The target is the ribosomal silencing factor RsfS from Spirochaetes bacterium RBG_16_67_19.

Target sequence: MEDTARTDALAVARLLEEHRGEDVVVLDVGEAAGWTDYFVIATLASSVRRRGVLRAVGAYLEARDIPRLNPHRLQPEGEGWILLDCGRMVIHLMDPEARAFYELEKLWFRSQALYSSNSSRSSSSSSS

Starting binder sequence: MLSEKELVVNFLAGIAEVYVDNPGEIREKFEKIIETLDDEEAIKKAIEIVKEAREKAKKKLEAQ

Modelled complex:
């Protein structure tokens, strides 16, 4: 009835945003990728933040009984990119350099964004 | 330095690496794709390799 992978992807996106992930998006990539349905992507500037986020995501996946298909290797290119294959969704946690380099939203132009936290003013202009 | 299609193929290479024991071996396949195939063909072939590596990884996990 309902697409639980879509619901899970949106829930993970909210977790990433709550843990200070920036430029959080969910892309419907089923047509473009062919091997998964959603990318959930966030920018996290430091390894400390990526580690904290991994804990929250892990708890969500465990509660939902969602397995990981890449248990042995999470980092394809060293420290700036963590990848979690959750079956029908793949989570990408990227530092700003990796995020800017790949420009995933632009390169996957046939994808439909289902969620975006991106704002032209997401930088230091927050009031406090 | 890299074209948009080379960026996509390199991104797919990174994904494929998480499924295999020997990332260098699979990376060589993607390097050859970039060297020998044009943009759209290269991306299609790269996707096929990701799917194959992923399916092998799934079968290994199910056998465990």
């Amino acid at each position: 009835m309902e697409d639980t992978a879509r619901t899970d992807a949106l829930a993970v996106a909210r977790l990433l945003e709550e843990h200070r992930g920036e430029d959080v998006v969910v892309l419907d990539v089923g047509e473009a990728a062919g091997w998964t349905d959603y990318f959930v992507i966030a920018t996290l500037a430091s390894s400390v933040r990526r580690r904290g986020v991994l804990r929250a995501v892990g708890a969500y996946l465990e509660a939902r009984d969602i397995p990981r298909l890449n248990p042995h290797r999470l980092q394809p290119e060293g420290e700036g990119w963590i990848l979690l294959d959750c079956g029908r969704m793949v989570i990408h946690l990227m530092d700003p350099e990796a995020r800017a380099f790949y420009e995933l939203e632009k390169l996957w132009f046939r994808s439909q964004a289902l969620y975006s936290s991106n704002s032209s003013r997401s930088s230091s202009s927050s009031s406090s | 330095m890299l074209s948009e299609k080379e960026l996509v193929v390199n991104f797919l290479a990174g994904i494929a690496e998480v499924y295999v024991d020997n990332p260098g071996e699979i990376r060589e396949k993607f390097e050859k794709i970039i060297e020998t195939l044009d943009d759209e063909e290269a991306i299609k072939k790269a996707i096929e390799i990701v799917k194959e590596a992923r399916e092998k990884a799934k079968k290994k996990l199910e056998a465990q």

All structures and outcomes here are computed, not measured, and come from judging the interface of each predicted complex.

## Variant 1: E4D+L7I

In the binder's first helix, E4 rests on target L107, and L7 on target F101 and L107. The variant scores above the starting design and becomes the parent, the design on which further substitutions are made. D4 keeps its contact, I7 adds target Y102, and binder E17 gains a hydrogen bond to the backbone of target E77. Branched isoleucine may fit this hydrophobic patch better, but the two substitutions cannot be separated.

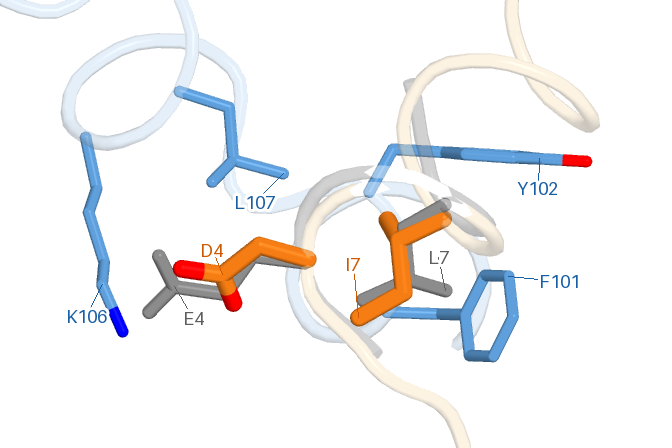
L7I and E4D beside target F101, Y102, K106 and L107, with old side chains gray, new ones orange and target residues blue. The close-ups each come from a single predicted structure, whose polar contacts are dashed; only those that persist from model to model count as bonds in the text.

## Variant 2: L2M+V20Y

Binder L2, in the N-terminal loop, lies against target F101, while V20, in the loop after helix 1, only grazes target R73. By the model, this variant is less likely to bind, and the parent stays. M2 and Y20 make the same contacts as before. Elsewhere, binder Y19 reaches target L69, but binder L12 and I47 leave target W35, which may account for the decline.

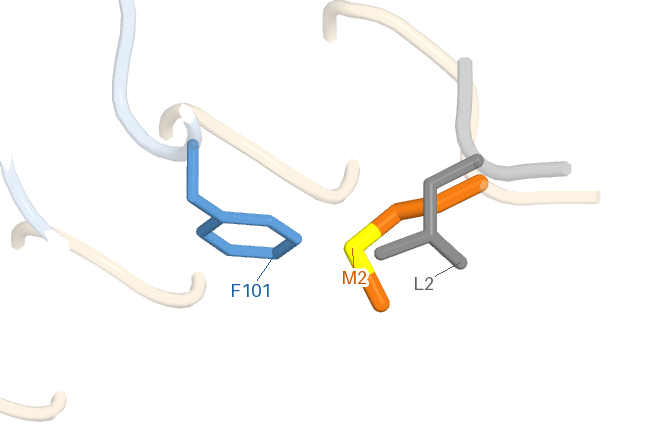
L2M next to target F101.

## Variant 3: V8T

V8, in binder helix 1, packs against target L107. Threonine scores above valine here and is carried forward. T8 has a similar shape, with a hydroxyl in place of a methyl, and hardly reaches L107. No new contact explains the gain, though it suggests that close hydrophobic packing is unnecessary at this position.

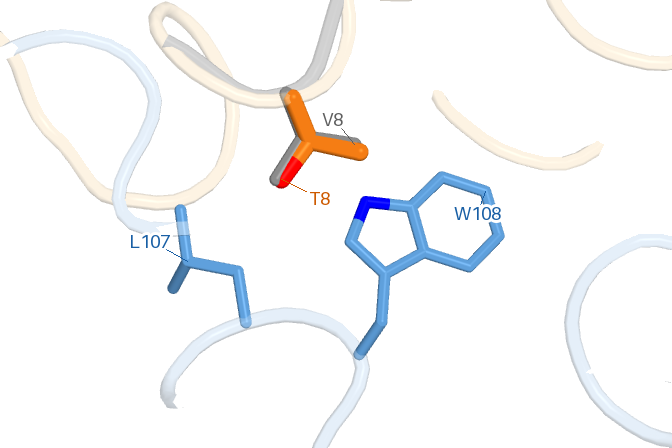
V8T with target L107 and W108.

## Variant 4: V20W+R54L

Binder V20 brushes target R73. R54, in binder helix 3, forms a salt bridge with target D85, hydrogen-bonds to the backbones of target W35 and G87, and packs on W35. The pair scores far below the parent and is dropped. W20 makes a backbone hydrogen bond to R73, and L54 touches target W35 and L69. Leucine cannot supply arginine's polar bonds, the likelier cause of the loss, although W20 may contribute.

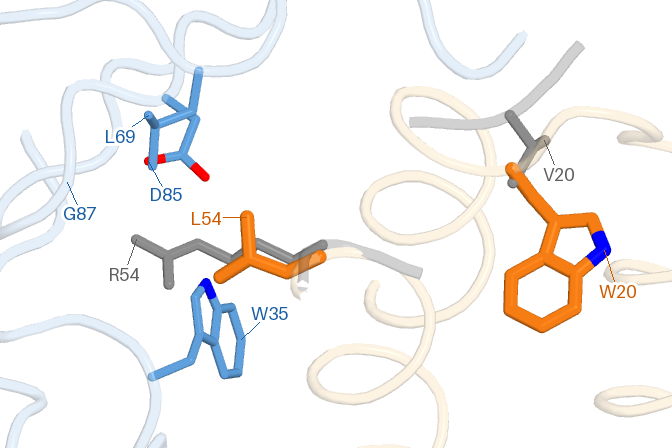
R54L and V20W, shown with target W35, L69, D85 and G87.

## Variant 5: N10D+I47E

N10 in binder helix 1 lightly touches target Y102, and I47 in helix 3 sits on target W35. The model finds this variant far less likely to bind, so neither substitution stays. D10 hydrogen-bonds to Y102 but brings a negative charge near target E77. E47 moves from W35 to target A33; binder L12 also leaves W35, and binder E17 loses its bond to E77. Charge repulsion and poorer cover of the tryptophan are both plausible costs.

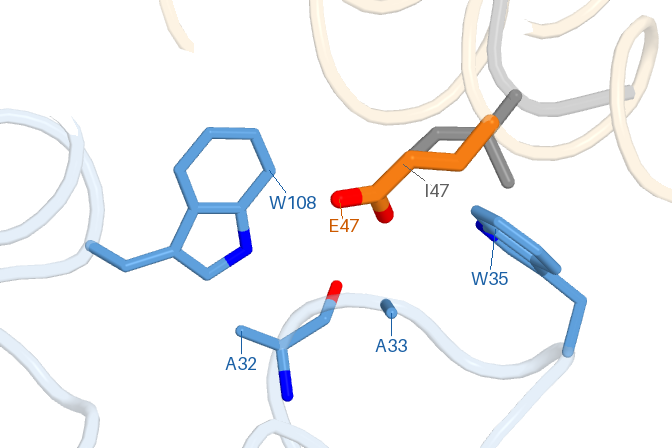
I47E near target A32, A33, W35 and W108.

## Variant 6: L61M

Near the end of binder helix 3, L61 contacts target L69 and P71. Methionine scores below leucine, and the parent is unchanged. M61 touches the same residues, so the contacts offer no explanation; the more flexible chain may fit this loop less snugly.

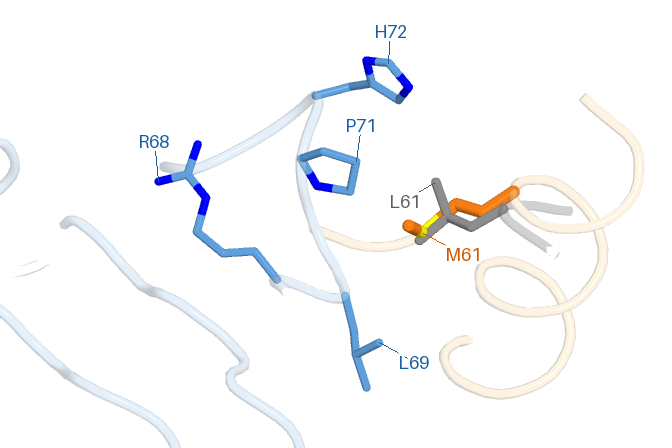
L61M beside target R68, L69, P71 and H72.

## Variant 7: K51D

K51, in binder helix 3, skims target G34 and W35. With aspartate the binder is less likely to bind, by the model, and lysine stays. D51 packs on W35, while binder L12 and I47 lose that ring, and binder F11 and I15 pick up target M94 and H92, respectively. The packing appears to shift, perhaps at the expense of W35.

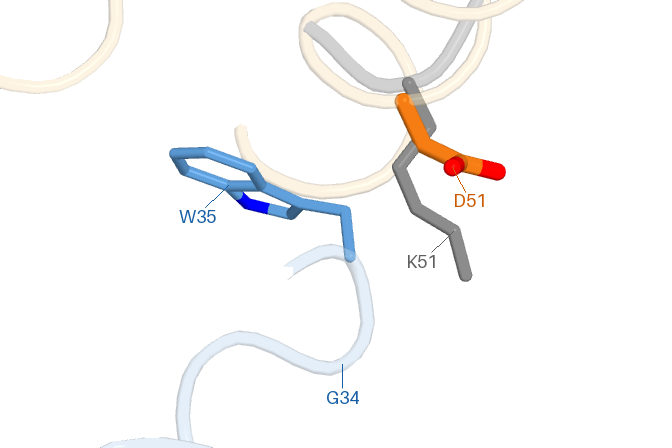
K51D with target G34 and W35.

## Variant 8: L2F

Binder L2 leans on target F101 from the N-terminal loop. The variant scores about level with the parent, which is retained. F2 also contacts F101, so an aromatic partner seems to offer nothing beyond what leucine provides.

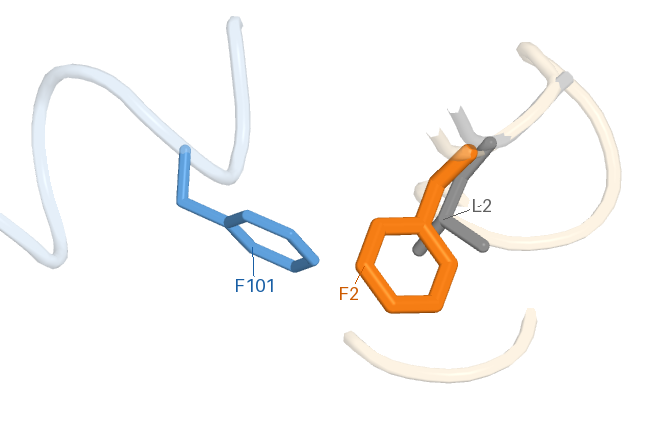
L2F alongside target F101.

## Variant 9: R54L+L61F

Both positions lie in binder helix 3, where R54 bonds to target D85 and the W35 and G87 backbones, and L61 rests on target L69 and P71. This combination scores far below the parent and is discarded. The model cannot place the binder with confidence, so no new contacts can be described. Losing arginine's bonds is a plausible cause, as in variant 4, but the share due to F61 is unknown.

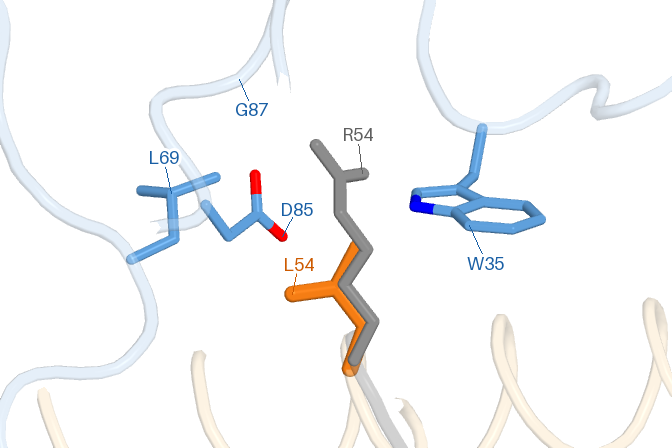
R54L with target W35, L69, D85 and G87.

## Variant 10: K51R+R54S

Binder K51 lies at the edge of target G34 and W35, one helical turn from R54 and its bonds to target W35, D85 and G87. Binding is far less likely, by the model, and the parent stands. R51 and S54 both touch W35, but neither restores those bonds, and binder L61 leaves target P71. A nearby arginine apparently cannot substitute for one at position 54.

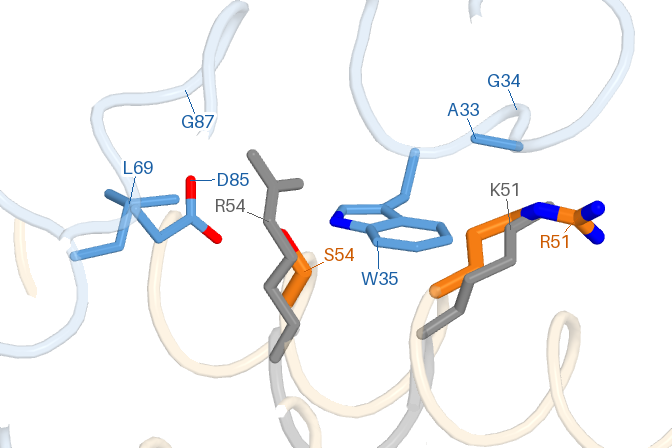
R54S and K51R among target A33, G34, W35, L69, D85 and G87.

## Variant 11: E17Y

E17, in binder helix 1, makes a backbone hydrogen bond to target R73, packs on target P76 and hydrogen-bonds to the backbone of target E77. Tyrosine scores about the same and is not adopted. Y17 keeps the R73 bond and trades the other contacts for packing on E77, which may be a roughly even exchange.

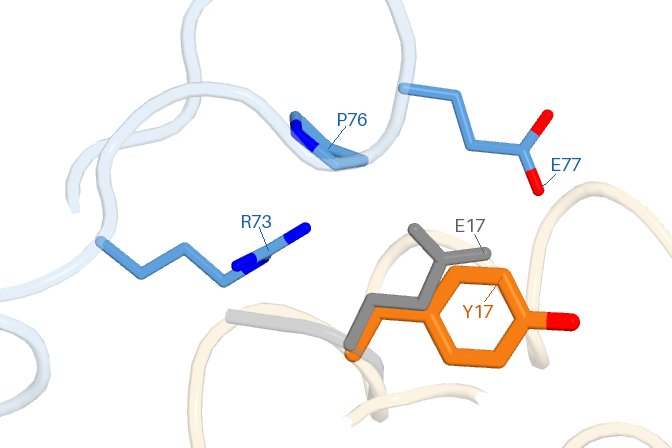
E17Y next to target R73, P76 and E77.

## Variant 12: T8I+V18S

In binder helix 1, T8 is in faint contact with target L107, and V18 nestles against target N70, R73 and L83. The variant scores below the parent and is set aside. I8 packs on L107, but S18 retains only N70. Binder I15 leaves target W81, binder E17 loses its bond to target E77, and binder R27 approaches the like-charged R73. Serine may underfill valine's site, though I8 could also hurt, given that threonine outperformed valine at position 8.

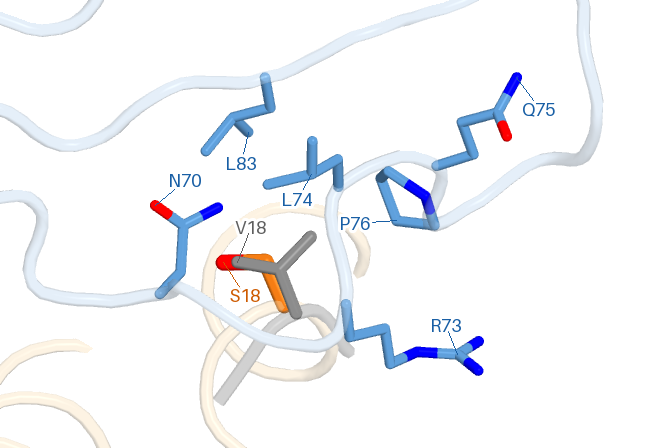
V18S with target N70, R73, L74, Q75, P76 and L83.

## Variant 13: Y19R+K58R

Y19, at the end of binder helix 1, packs on target N70 and D85 and hydrogen-bonds to D85. K58 in helix 3 just reaches target L69. By the model, the variant is far less likely to bind, and it is not kept. R58 remains marginal, while R19 forms a salt bridge with D85 but gives up N70. Binder I15 also loses target W81, and binder E17 its bond to target E77. With binder R54 already pairing with D85, another positive charge may be worth less than tyrosine's ring.

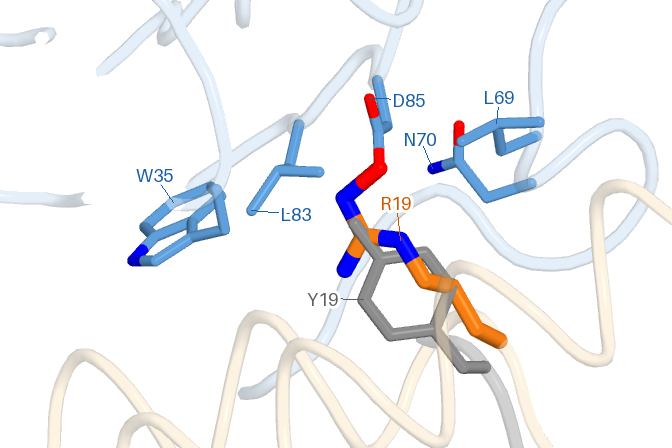
Y19R near target W35, L69, N70, L83 and D85.

## Variant 14: V18R

Binder V18 occupies the space between target N70, R73 and L83. Arginine scores far below valine, which stays. R18 extends to target Q75, W81 and L83 and hydrogen-bonds to the W81 backbone. However, binder E17 loses its bonds to target R73 and E77, and binder P23 leaves R73. The long side chain probably disturbs the fit against this target loop. Together with the serine variant, this points to a compact hydrophobic residue.

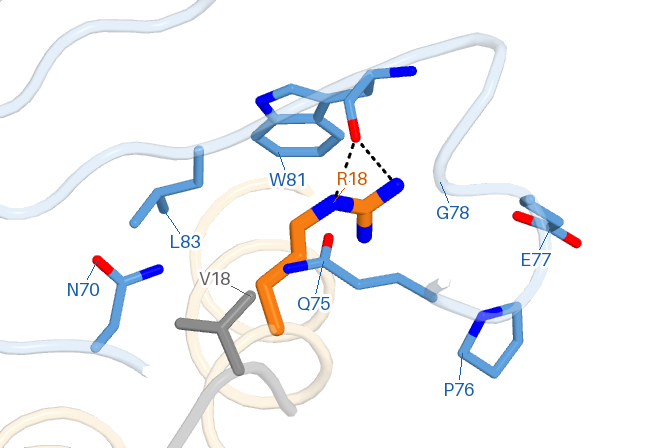
V18R amid target N70, Q75, P76, E77, G78, W81 and L83.

## Variant 15: K51W

Binder K51 has only glancing contact with target G34 and W35. The tryptophan variant scores below the parent and goes no further. W51 packs on W35, and binder I15 gains target H92. These contacts do not explain the decline, but as with aspartate, closer contact from this position is not enough to help.

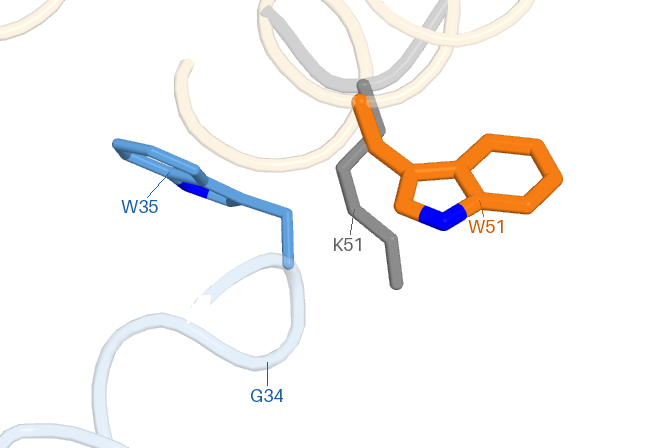
K51W beside target G34 and W35.

## Variant 16: R54F

Binder R54 lies along target W35, bonding to its backbone, to the backbone of target G87 and to the side chain of target D85. Phenylalanine makes the binder far less likely to bind, by the model, so arginine remains. F54 packs on target W35 and L69 without any polar bond, and binder F11 loses target W108. This single substitution supports the reading of variants 4, 9 and 10: packing alone does not seem to replace arginine's salt bridge and hydrogen bonds.

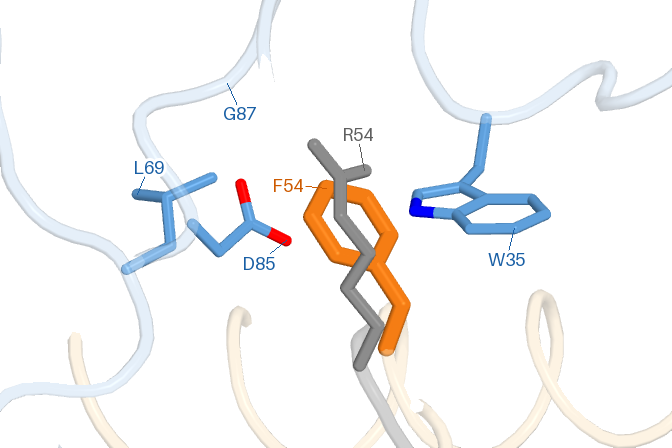
R54F with target W35, L69, D85 and G87.

## Variant 17: F11T

F11, midway along binder helix 1, sits in a pocket formed by target F39, W81, H92, Y102, L104 and W108. The variant scores far below the parent and is dropped. T11 hydrogen-bonds to the Y102 backbone but packs only on Y102 and L104, and neighboring binder residues rearrange around target L107. Threonine is probably too small to fill this largely aromatic pocket.

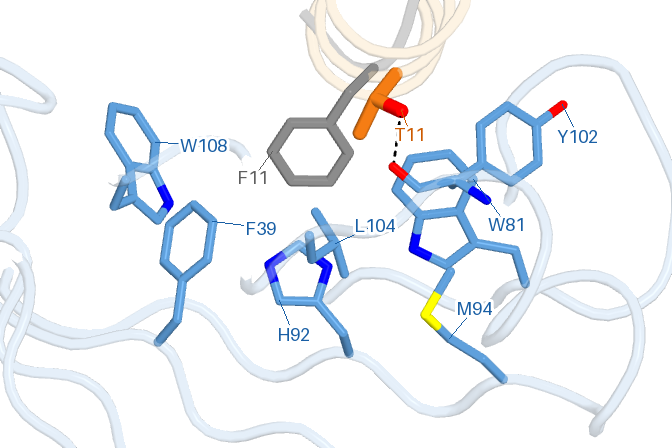
F11T among target F39, W81, H92, M94, Y102, L104 and W108.

## Variant 18: E17S

Binder E17 meets the target loop through hydrogen bonds to R73 and the E77 backbone, and through packing on P76. With serine the binder is more likely to bind, by the model, and this variant becomes the parent. S17 keeps its backbone bond to R73 and hydrogen-bonds to the P76 backbone, as does binder R27 from helix 2. Tyrosine also removed the negative charge without benefit, so serine's small size and well-placed hydroxyl are the likelier reasons.

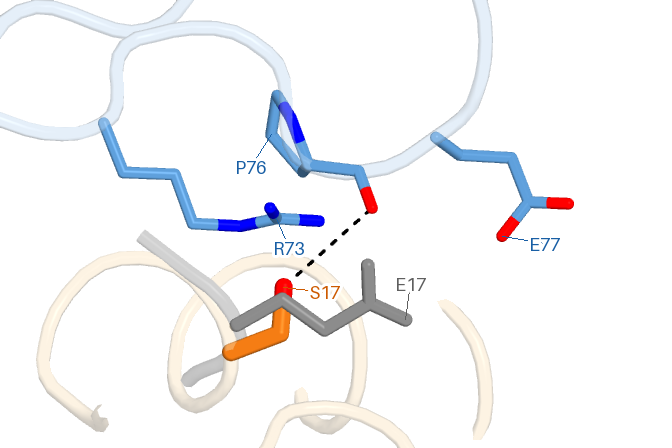
E17S beside target R73, P76 and E77.

## Variant 19: F11R

The ring of binder F11 is surrounded by target F39, W81, H92, Y102, L104 and W108. Arginine scores far below it, and the parent is kept. R11 hydrogen-bonds to the backbones of target Y102 and E103 and touches target L104 and L107, but loses F39, W81, H92 and W108. Binder L2 and D4 also leave target F101 and L107, respectively. As with threonine, new hydrogen bonds seem unable to compensate for a vacated pocket.

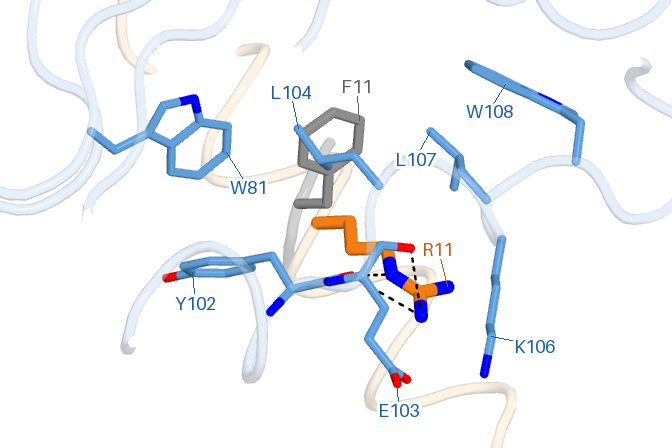
F11R with target W81, Y102, E103, L104, K106, L107 and W108.

## The final design

The best design is variant 18, carrying E4D+L7I+V8T+E17S. It scores far above the starting design, and its interface is predicted with confidence.

Final binder sequence: MLSDKEITVNFLAGIASVYVDNPGEIREKFEKIIETLDDEEAIKKAIEIVKEAREKAKKKLEAQ

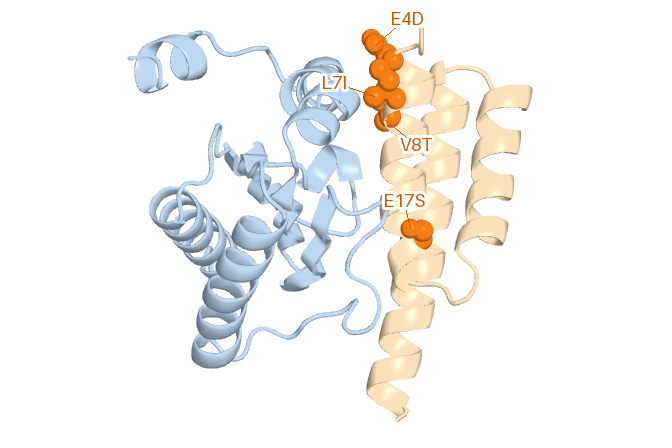
The whole final complex, with the target pale blue, the binder pale orange and side chains that differ from the start as orange spheres.

The predictions favor a binder built around F11, an aromatic ring filling the target pocket lined by F39, W81 and W108, and R54, an arginine bonding to target D85 and the W35 and G87 backbones. Binder V18 appears best kept compact and hydrophobic. The evidence for binder Y19 on target N70 and D85, and for binder I47 on target W35, comes only from paired substitutions. Binder L12, I15 and V50 also cover W35 but are untested.

Around this core, the model prefers serine at binder position 17, threonine at 8, lysine at 51 and leucine at 61, with D4 and I7 favored as a pair. Position 2 accepts leucine or phenylalanine. The predictions argue against small or charged residues at 11, removing arginine from 54 and placing a long side chain at 18, and more tentatively against acidic residues at 10 and 47. An added hydrogen bond or salt bridge does not improve predicted binding when it comes at the cost of the central packing.